# A nanobody against an acidic face of an EfeO-type cupredoxin-like domain

How do you get a protein to hold on to a surface crowded with carboxylates? Glutamate and aspartate are comfortable in water, and a binder that covers them has to repay the cost of taking that water away. That is the problem posed by our target, an EfeO-type cupredoxin-like domain-containing protein, where acidic and nonpolar side chains lie close together.

Here is the target: MVKRALAIAGLALSLTMTQALLAASAWAETPTFTLTFKEDGTFEPQRLEVPAGRFKINLINESKVPVEFESLPLRKEKVLGPGLSSFLVFKISKPGEYPFFDDFHQSVKGTLVVKPAQ

And here is the starting nanobody: QVQLQESGGGLEQPGGSLRLSCATSGVSGIFKRQGWYRQAPGKQRELVATFLSDGSAVYADFVEGRFTISRDNAKNTVYLQMNGLRPEDTAVYYCHAKYISLVLGLPAHYWGQGTQVTVSS

Backbone model:
Amino acid sequence: MVKRALAIAGLALSLTMTQALLAASAWAETPTFTLTFKEDGTFEPQRLEVPAGRFKINLINESKVPVEFESLPLRKEKVLGPGLSSFLVFKISKPGEYPFFDDFHQSVKGTLVVKPAQ
Amino acid sequence: QVQLQESGGGLEQPGGSLRLSCATSGVSGIFKRQGWYRQAPGKQRELVATFLSDGSAVYADFVEGRFTISRDNAKNTVYLQMNGLRPEDTAVYYCHAKYISLVLGLPAHYWGQGTQVTVSS
């Protein structure tokens, strides 16, 4: 009886530890993407594919001039001074293509391509 | 609607100083940006300095700490203090606003007529 009770207690502890680890891994980081503003006044990628839902875009300004991520339909904008980095967090439920641009280099256009979530 | 008028340009010696002013009128909305651009002959218009909507300021790298943007809300005036002037600072300086009117609800760019700054060699 004692050996069976210890085995049952050991299995219960193992299962709870496994479930806790799976729950911890379910707290996985927000999907994260990068948009880089280059010295030549362009940015990369011009078509940035992301999942619907909550996600983060890291913004990196590699140039010596101010740059901006701006999307009118998303009502999102962030200005970065020369050589700085920042980020934006998004919550977009509807898949589709959302234009964005750098308001300091307005001829350069980009598209945020929001794909259906898994 | 919103109107911008520059003053304070002129001729200076290298190392000299100027203070540009931009009087603002017709304000019935929200400024997203408020600042200064410049355009030298044969060059594209380029940012010098601007306030952002959170009240912080951004400067072009070429400013190198020589210029300071400020504003006086009581006077509806934005200033550019220009110190350590160089011949390459010679340009027409434009007051600029990125502004959302209460009526239109979309941001638009507004420009003053410009003020000439000339720095002799």

Every structure and every effect on binding here comes from computation, not from experiment. Residues are numbered sequentially along each chain, without an antibody numbering scheme.

The target's strands present Glu68, Glu70, Glu77 and Val79, and its loops add Asp103, Pro66, Leu72 and Phe104. A script picks the edits, and we compare each variant with the parent sequence, meaning the best design so far.

## CDR1 and CDR2 across the target face

We begin with R33L/L52A/Y59N. In the binder's CDR1, Arg33 forms a salt bridge with target Asp103 and rests on Phe104. In CDR2, Leu52 lies against target Val79, while Tyr59 grazes target Pro66 and Pro82. When we assess binding, this variant is predicted to hold less strongly than the parent sequence. It has no reliable placement on the target. Losing both a charge pair and nonpolar contact could explain that, but we cannot separate the edits.

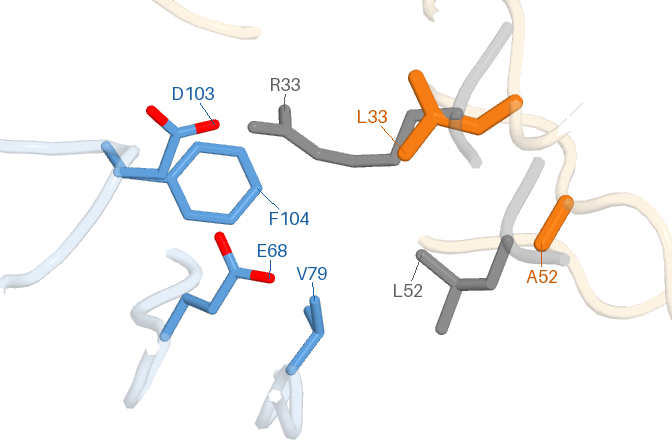
R33L and L52A are laid onto the earlier pose near target Glu68, Val79, Asp103 and Phe104, with old side chains gray, new ones orange and target residues blue. Dashes in these pictures mark polar contacts in a single prediction; only those that persist from model to model count as bonds in the text.

K32R/R33T/L52F changes Arg33 and Leu52 again, along with binder Lys32, which pairs with target Glu77. Here predicted binding is about steady, and we keep the parent sequence. The pose, however, is different. Binder Arg32 now bridges to target Asp103 and hydrogen-bonds to its backbone, Thr33 makes only glancing contacts, and Phe52 lies against target Phe101, Gln106 and Lys109. The new arginine may be standing in for the one removed.

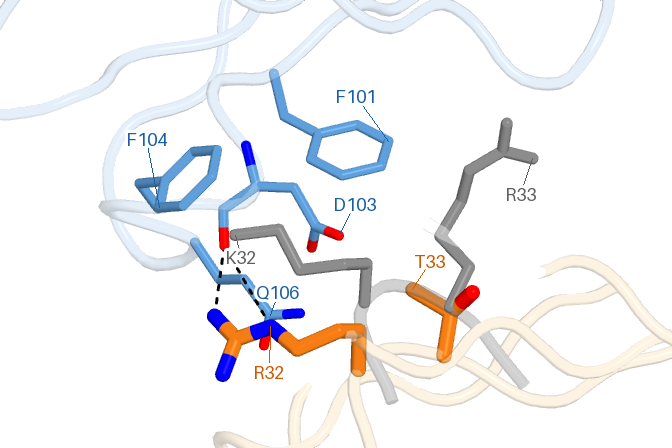
K32R and R33T appear near target Phe101, Asp103, Phe104 and Gln106, with the old binder laid onto the new pose.

R33K/V58P/K98I edits Arg33 together with binder Val58, which sits on target Pro66, and CDR3's Lys98, which forms salt bridges with target Glu68, Glu70, Glu77 and Asp103. Adding these edits is expected to make binding weaker. No dependable pose emerges. Isoleucine cannot compensate those carboxylates, and proline may distort the binder's backbone, so there are several suspects.

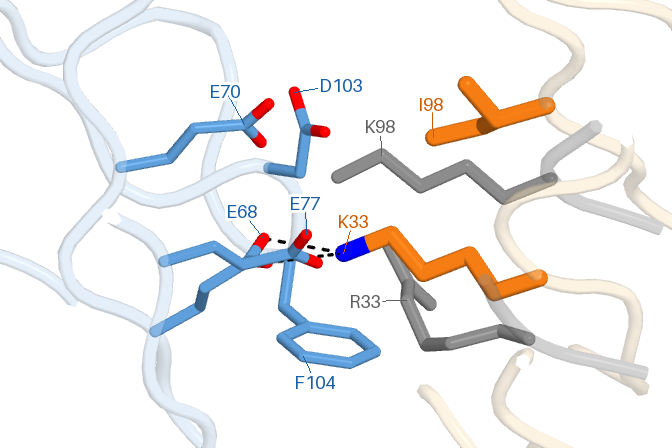
R33K and K98I are shown with target Glu68, Glu70, Glu77, Asp103 and Phe104.

## CDR3 and the acidic cluster

Now take L102Y, at a CDR3 leucine with no lasting target contact. The calculation flags a possible affinity gain, and this variant becomes the parent sequence. The tyrosine makes no lasting contact either, and binder His109 loses its hydrogen bond to target Asp103. The contacts do not explain this result.

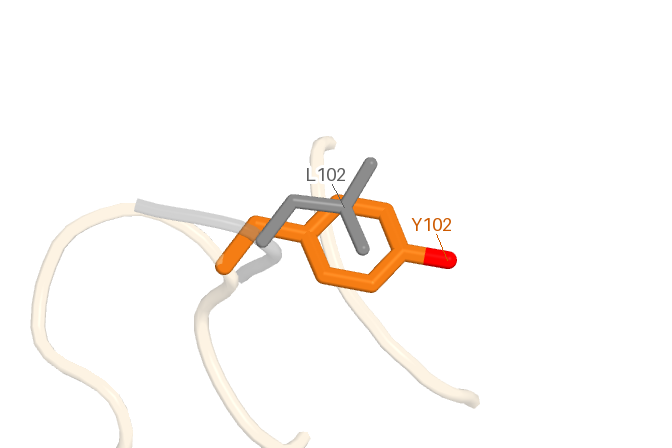
L102Y is shown with no target residue close enough to draw.

R33Y/Y59H/K98Q replaces both binder residues that pair with target Asp103, along with Tyr59 at the fringe near target Pro66. The modeled complex suggests that binding loosens greatly. The binder's position becomes uncertain. Tyrosine and glutamine can donate hydrogen bonds, but they carry no positive charge, which may matter among so many acids.

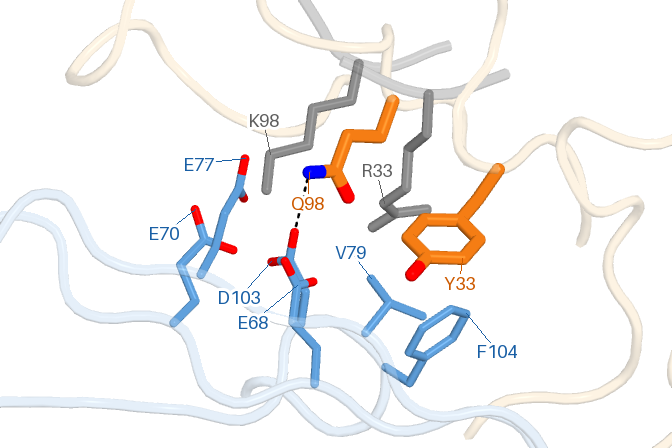
K98Q and R33Y are shown among target Glu68, Glu70, Glu77, Val79, Asp103 and Phe104.

K32R/Y59L/K98D changes binder Lys32 at target Glu77, the lightly touching Tyr59, and Lys98 in the acidic cluster. The predicted effect on binding is strongly negative. We get no trustworthy pose, even with binder Arg33 intact. Repulsion between the new aspartate and the target's carboxylates is a likely cause, although this variant does not isolate it.

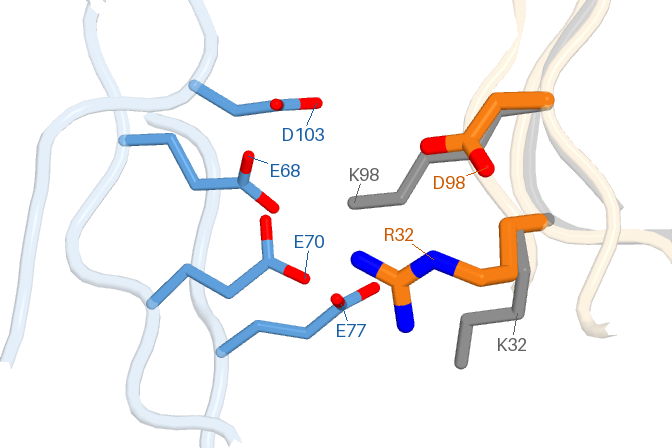
K98D and K32R are laid onto the earlier pose beside target Glu68, Glu70, Glu77 and Asp103.

What about R33K alone, at the arginine touching target Asp103 and Phe104? Assessed against the parent sequence, this variant is predicted to bind far less strongly. It finds no convincing position, so charge alone appears insufficient in this background. Arginine's flat guanidinium group reaches farther and offers more hydrogen bonds than lysine's amine, and this interface may depend on that.

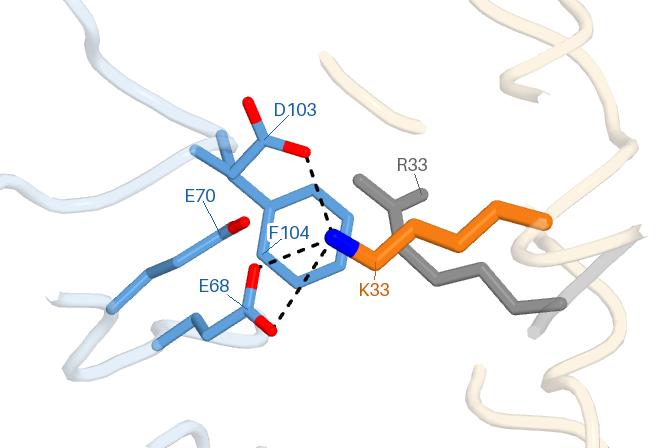
R33K is shown with target Glu68, Glu70, Asp103 and Phe104.

R33F/V58W/K98H puts rings in place of the binder's Arg33 and Lys98, both at the acidic cluster, and Val58, on target Pro66. Computed binding is much lower. There is no reliable geometry to inspect, but phenylalanine is uncharged and histidine mostly so at neutral pH, which probably leaves the acids without partners.

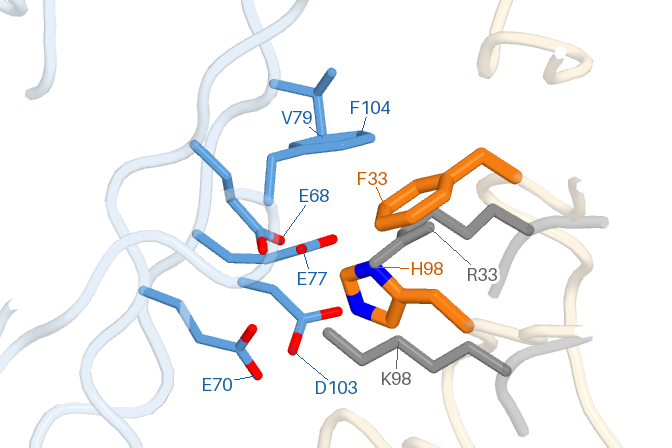
K98H and R33F appear with target Glu68, Glu70, Glu77, Val79, Asp103 and Phe104.

R33F/V58H/K98Y brings another set of rings to those same contacts. By the prediction, adding them should make binding much weaker. Again the pose is unresolved. Lost charge is a plausible reason, and the added bulk may contribute.

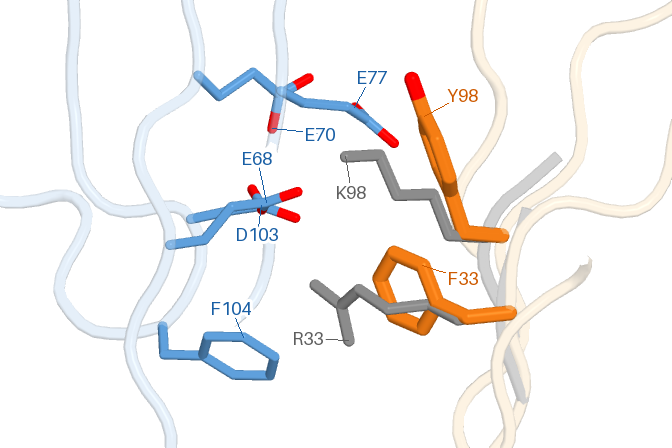
K98Y and R33F are laid onto the earlier pose near target Glu68, Glu70, Glu77, Asp103 and Phe104.

## Around target Glu77, Pro66 and Leu72

Next comes K32R by itself, at the lysine that leans on target Glu77 and pairs with its charge. The calculation flags this as likely to leave affinity about the same, so the parent sequence stays. Arginine keeps both interactions, and framework Tyr37 gains contact with target Phe104. Either positive side chain seems able to serve here.

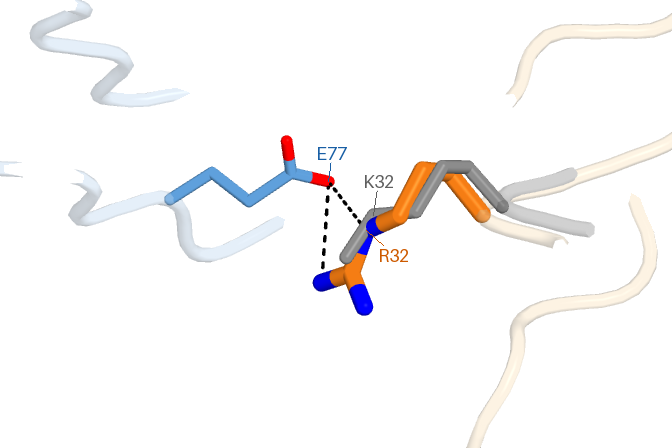
K32R is shown beside target Glu77.

K32Y/R33N/V58Y replaces the CDR1 partners of target Glu77 and Asp103, plus the valine on target Pro66. Modeling suggests that these edits loosen binding greatly. The binder cannot be placed with confidence. Removing the salt bridges from CDR1 could account for that, so we learn little about tyrosine at binder position 58.

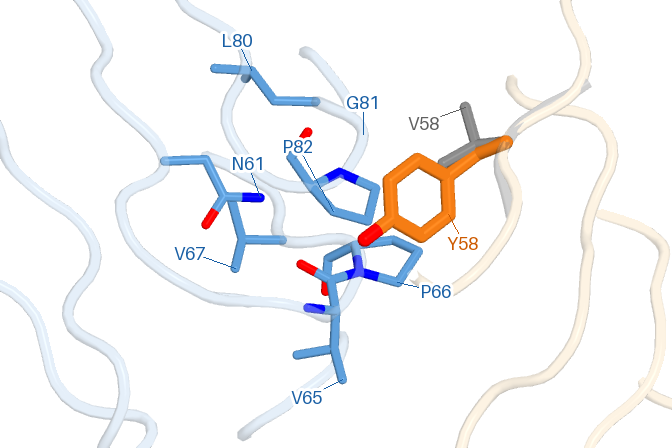
V58Y is laid onto the earlier pose near target residues including Val65, Pro66, Leu80 and Pro82.

R33Y/V58M/P107E changes the binder's Arg33 at target Asp103, its Val58 at target Pro66, and its CDR3 Pro107, which starts out against target Leu72. The computed effect on binding is strongly negative. No clear pose results. Removing a positive charge while adding a negative one probably suits this acidic face poorly.

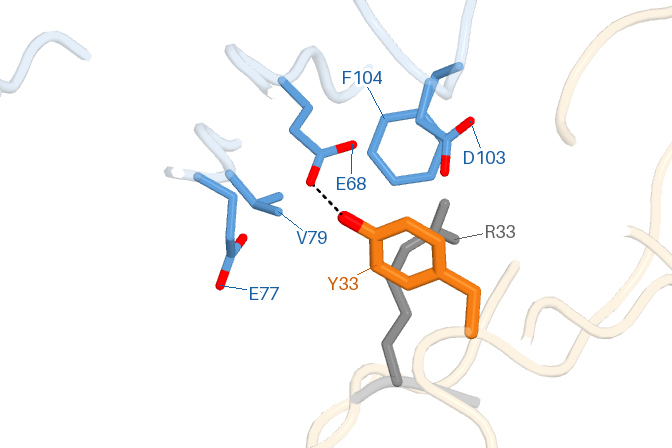
R33Y is shown with target Glu68, Glu77, Val79, Asp103 and Phe104.

R33S/P107I edits the same arginine at target Asp103 and the same proline by target Leu72. On assessment, this variant is predicted to bind far less strongly than the parent sequence. Its placement is uncertain too. Serine lacks arginine's reach and charge, and losing proline may relax the CDR3 loop. Either could be responsible.

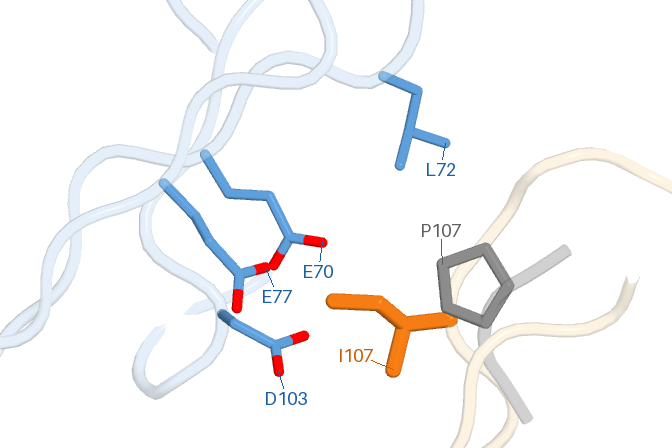
P107I is laid onto the earlier pose beside target Glu70, Leu72, Glu77 and Asp103.

Now consider K32R/V58L/G105L. Binder Lys32 pairs with target Glu77, Val58 rests on target Pro66, and CDR3's Gly105 has no persistent contact. Predicted binding is higher, and we carry all three edits forward.

Binder Arg32 keeps the salt bridge, Leu58 stays on target Pro66, and both Leu105 and Ile100 now meet target Leu72. Binder Arg33 also gains a bridge to target Glu68, although framework Leu47 and Asp61 let go of target Phe104 and Lys64, respectively. Since K32R alone changes little, the leucines are the likelier contributors, perhaps by burying more nonpolar surface beside the charges.

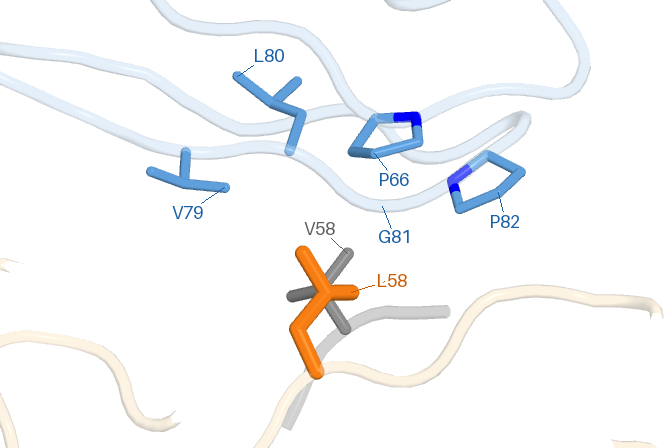
V58L is shown with target Pro66, Val79, Leu80, Gly81 and Pro82.

I100V/A108L shortens the binder's isoleucine on target Leu72 and enlarges a CDR3 alanine that has no stable target contact. The modeled complex suggests that the pair tightens binding, making this the parent sequence. Binder Val100 still touches target Leu72, and Leu108 finds no steady partner, so the contacts offer no clear reason.

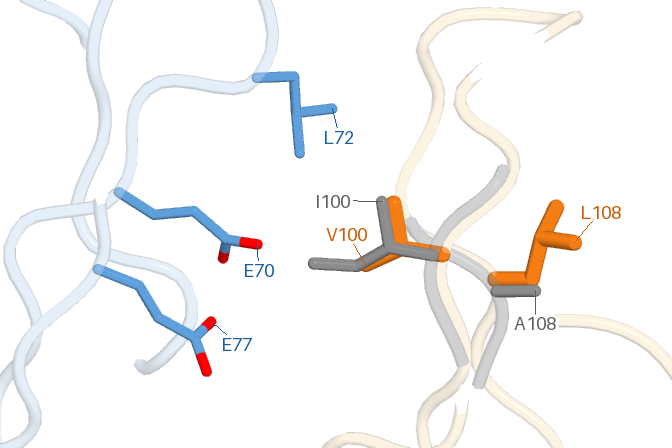
I100V and A108L appear with target Glu70, Leu72 and Glu77.

## CDR1 and its neighbors at the carboxylates

We return to R33K, with the arginine now bridging target Glu68 and Asp103 and resting on Phe104. The predicted effect on binding is roughly neutral, and the parent sequence keeps arginine. Lysine preserves those contacts, though binder Lys98 loses its bridge to target Glu68. Notice that the same edit carries a large predicted cost in the earlier background. Perhaps the added packing now holds the binder where a lysine can reach its partners.

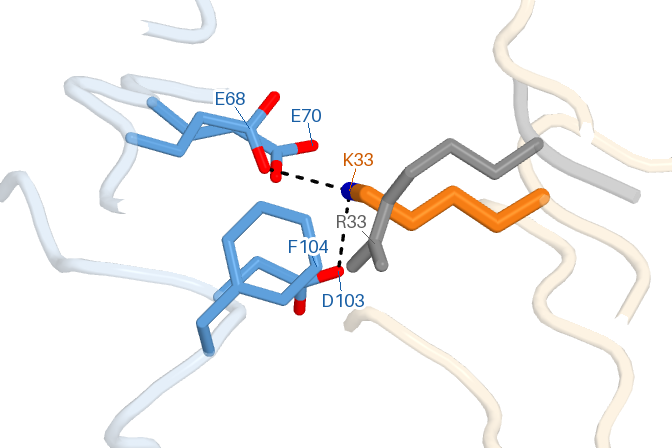
R33K is shown beside target Glu68, Glu70, Asp103 and Phe104.

R32K/L52S alters the binder's salt bridge partner for target Glu77 and its leucine on target Val79. When we assess this variant, it is predicted to bind far less strongly than the parent sequence. Both new side chains merely brush those partners, although binder Leu47 regains target Phe104. Lysine and arginine perform alike at position 32 in the earlier comparison, so I suspect the small, polar serine, which may uncover target Val79 and unsettle the nearby charge pair.

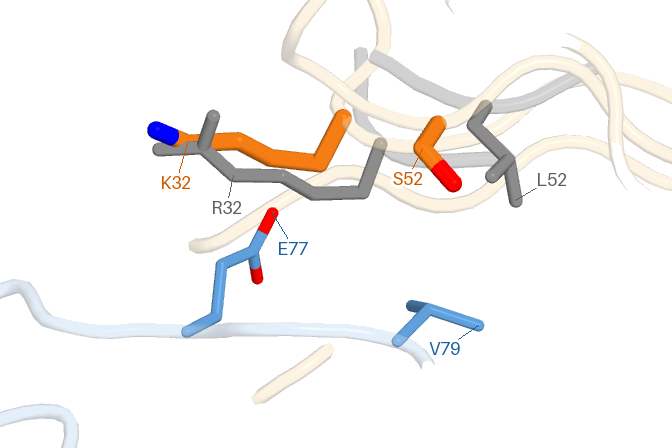
R32K and L52S are shown with target Glu77 and Val79.

R33Y/Y102R replaces the binder's arginine at target Glu68, Asp103 and Phe104, and its Tyr102, which by now lies against target Leu72 and Arg75. Computed binding is much lower. Binder Tyr33 hydrogen-bonds to target Glu68 and Glu77 and touches Val79, but forms no salt bridge. Binder Arg102 sits close to the like charge of target Arg75. Lost attraction and new repulsion may both contribute.

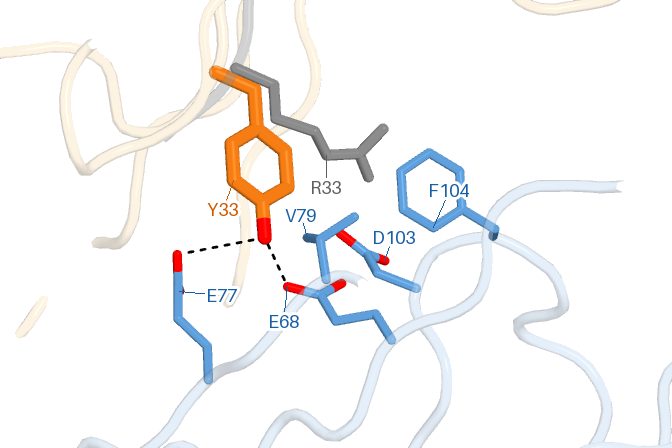
R33Y appears among target Glu68, Glu77, Val79, Asp103 and Phe104.

## The whole interface

The best design overall carries K32R/V58L/I100V/L102Y/G105L/A108L. It is predicted to bind far better than the starting nanobody, with moderate confidence in the modeled interface.

Here is its sequence: QVQLQESGGGLEQPGGSLRLSCATSGVSGIFRRQGWYRQAPGKQRELVATFLSDGSALYADFVEGRFTISRDNAKNTVYLQMNGLRPEDTAVYYCHAKYVSYVLLLPLHYWGQGTQVTVSS

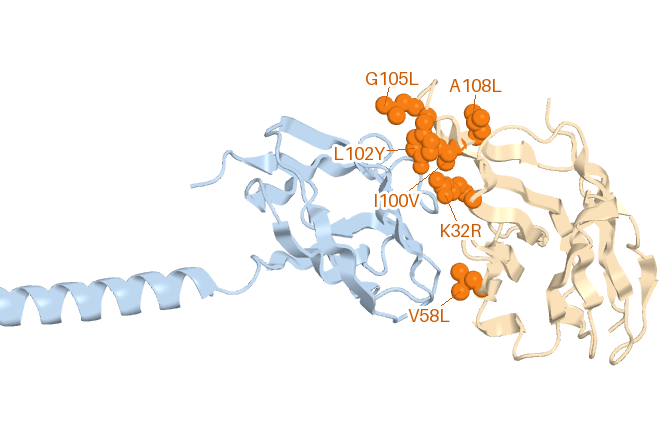
The whole final complex shows the target in pale blue and the binder in pale orange, with side chains that differ from the start as orange spheres.

So what does this target want? The predictions favor a positive center. Binder Lys98 pairs with target Glu68, Glu70 and Asp103, binder Arg33 with target Glu68 and Asp103, and binder Arg32 with target Glu77. Position 32 appears to accept lysine or arginine, while arginine is the safer choice at 33. Every variant replacing Lys98 fares worse, though none changes it alone. Binder Ser53 adds a hydrogen bond to target Glu77, and binder His109 bonds to target Asp103 and Gln106.

Around that center, the predictions favor nonpolar and aromatic side chains: binder Leu52 on target Val79, Leu47 and Leu58 on target Pro66, Pro107 on target Phe101, and Val100, Tyr102 and Leu105 around target Leu72.

What to avoid comes mostly from combined edits, so hold it more loosely. In this pose, the predictions disfavor neutral or acidic replacements for the binder's central charges, a small side chain at its position 52, and a positive charge next to target Arg75.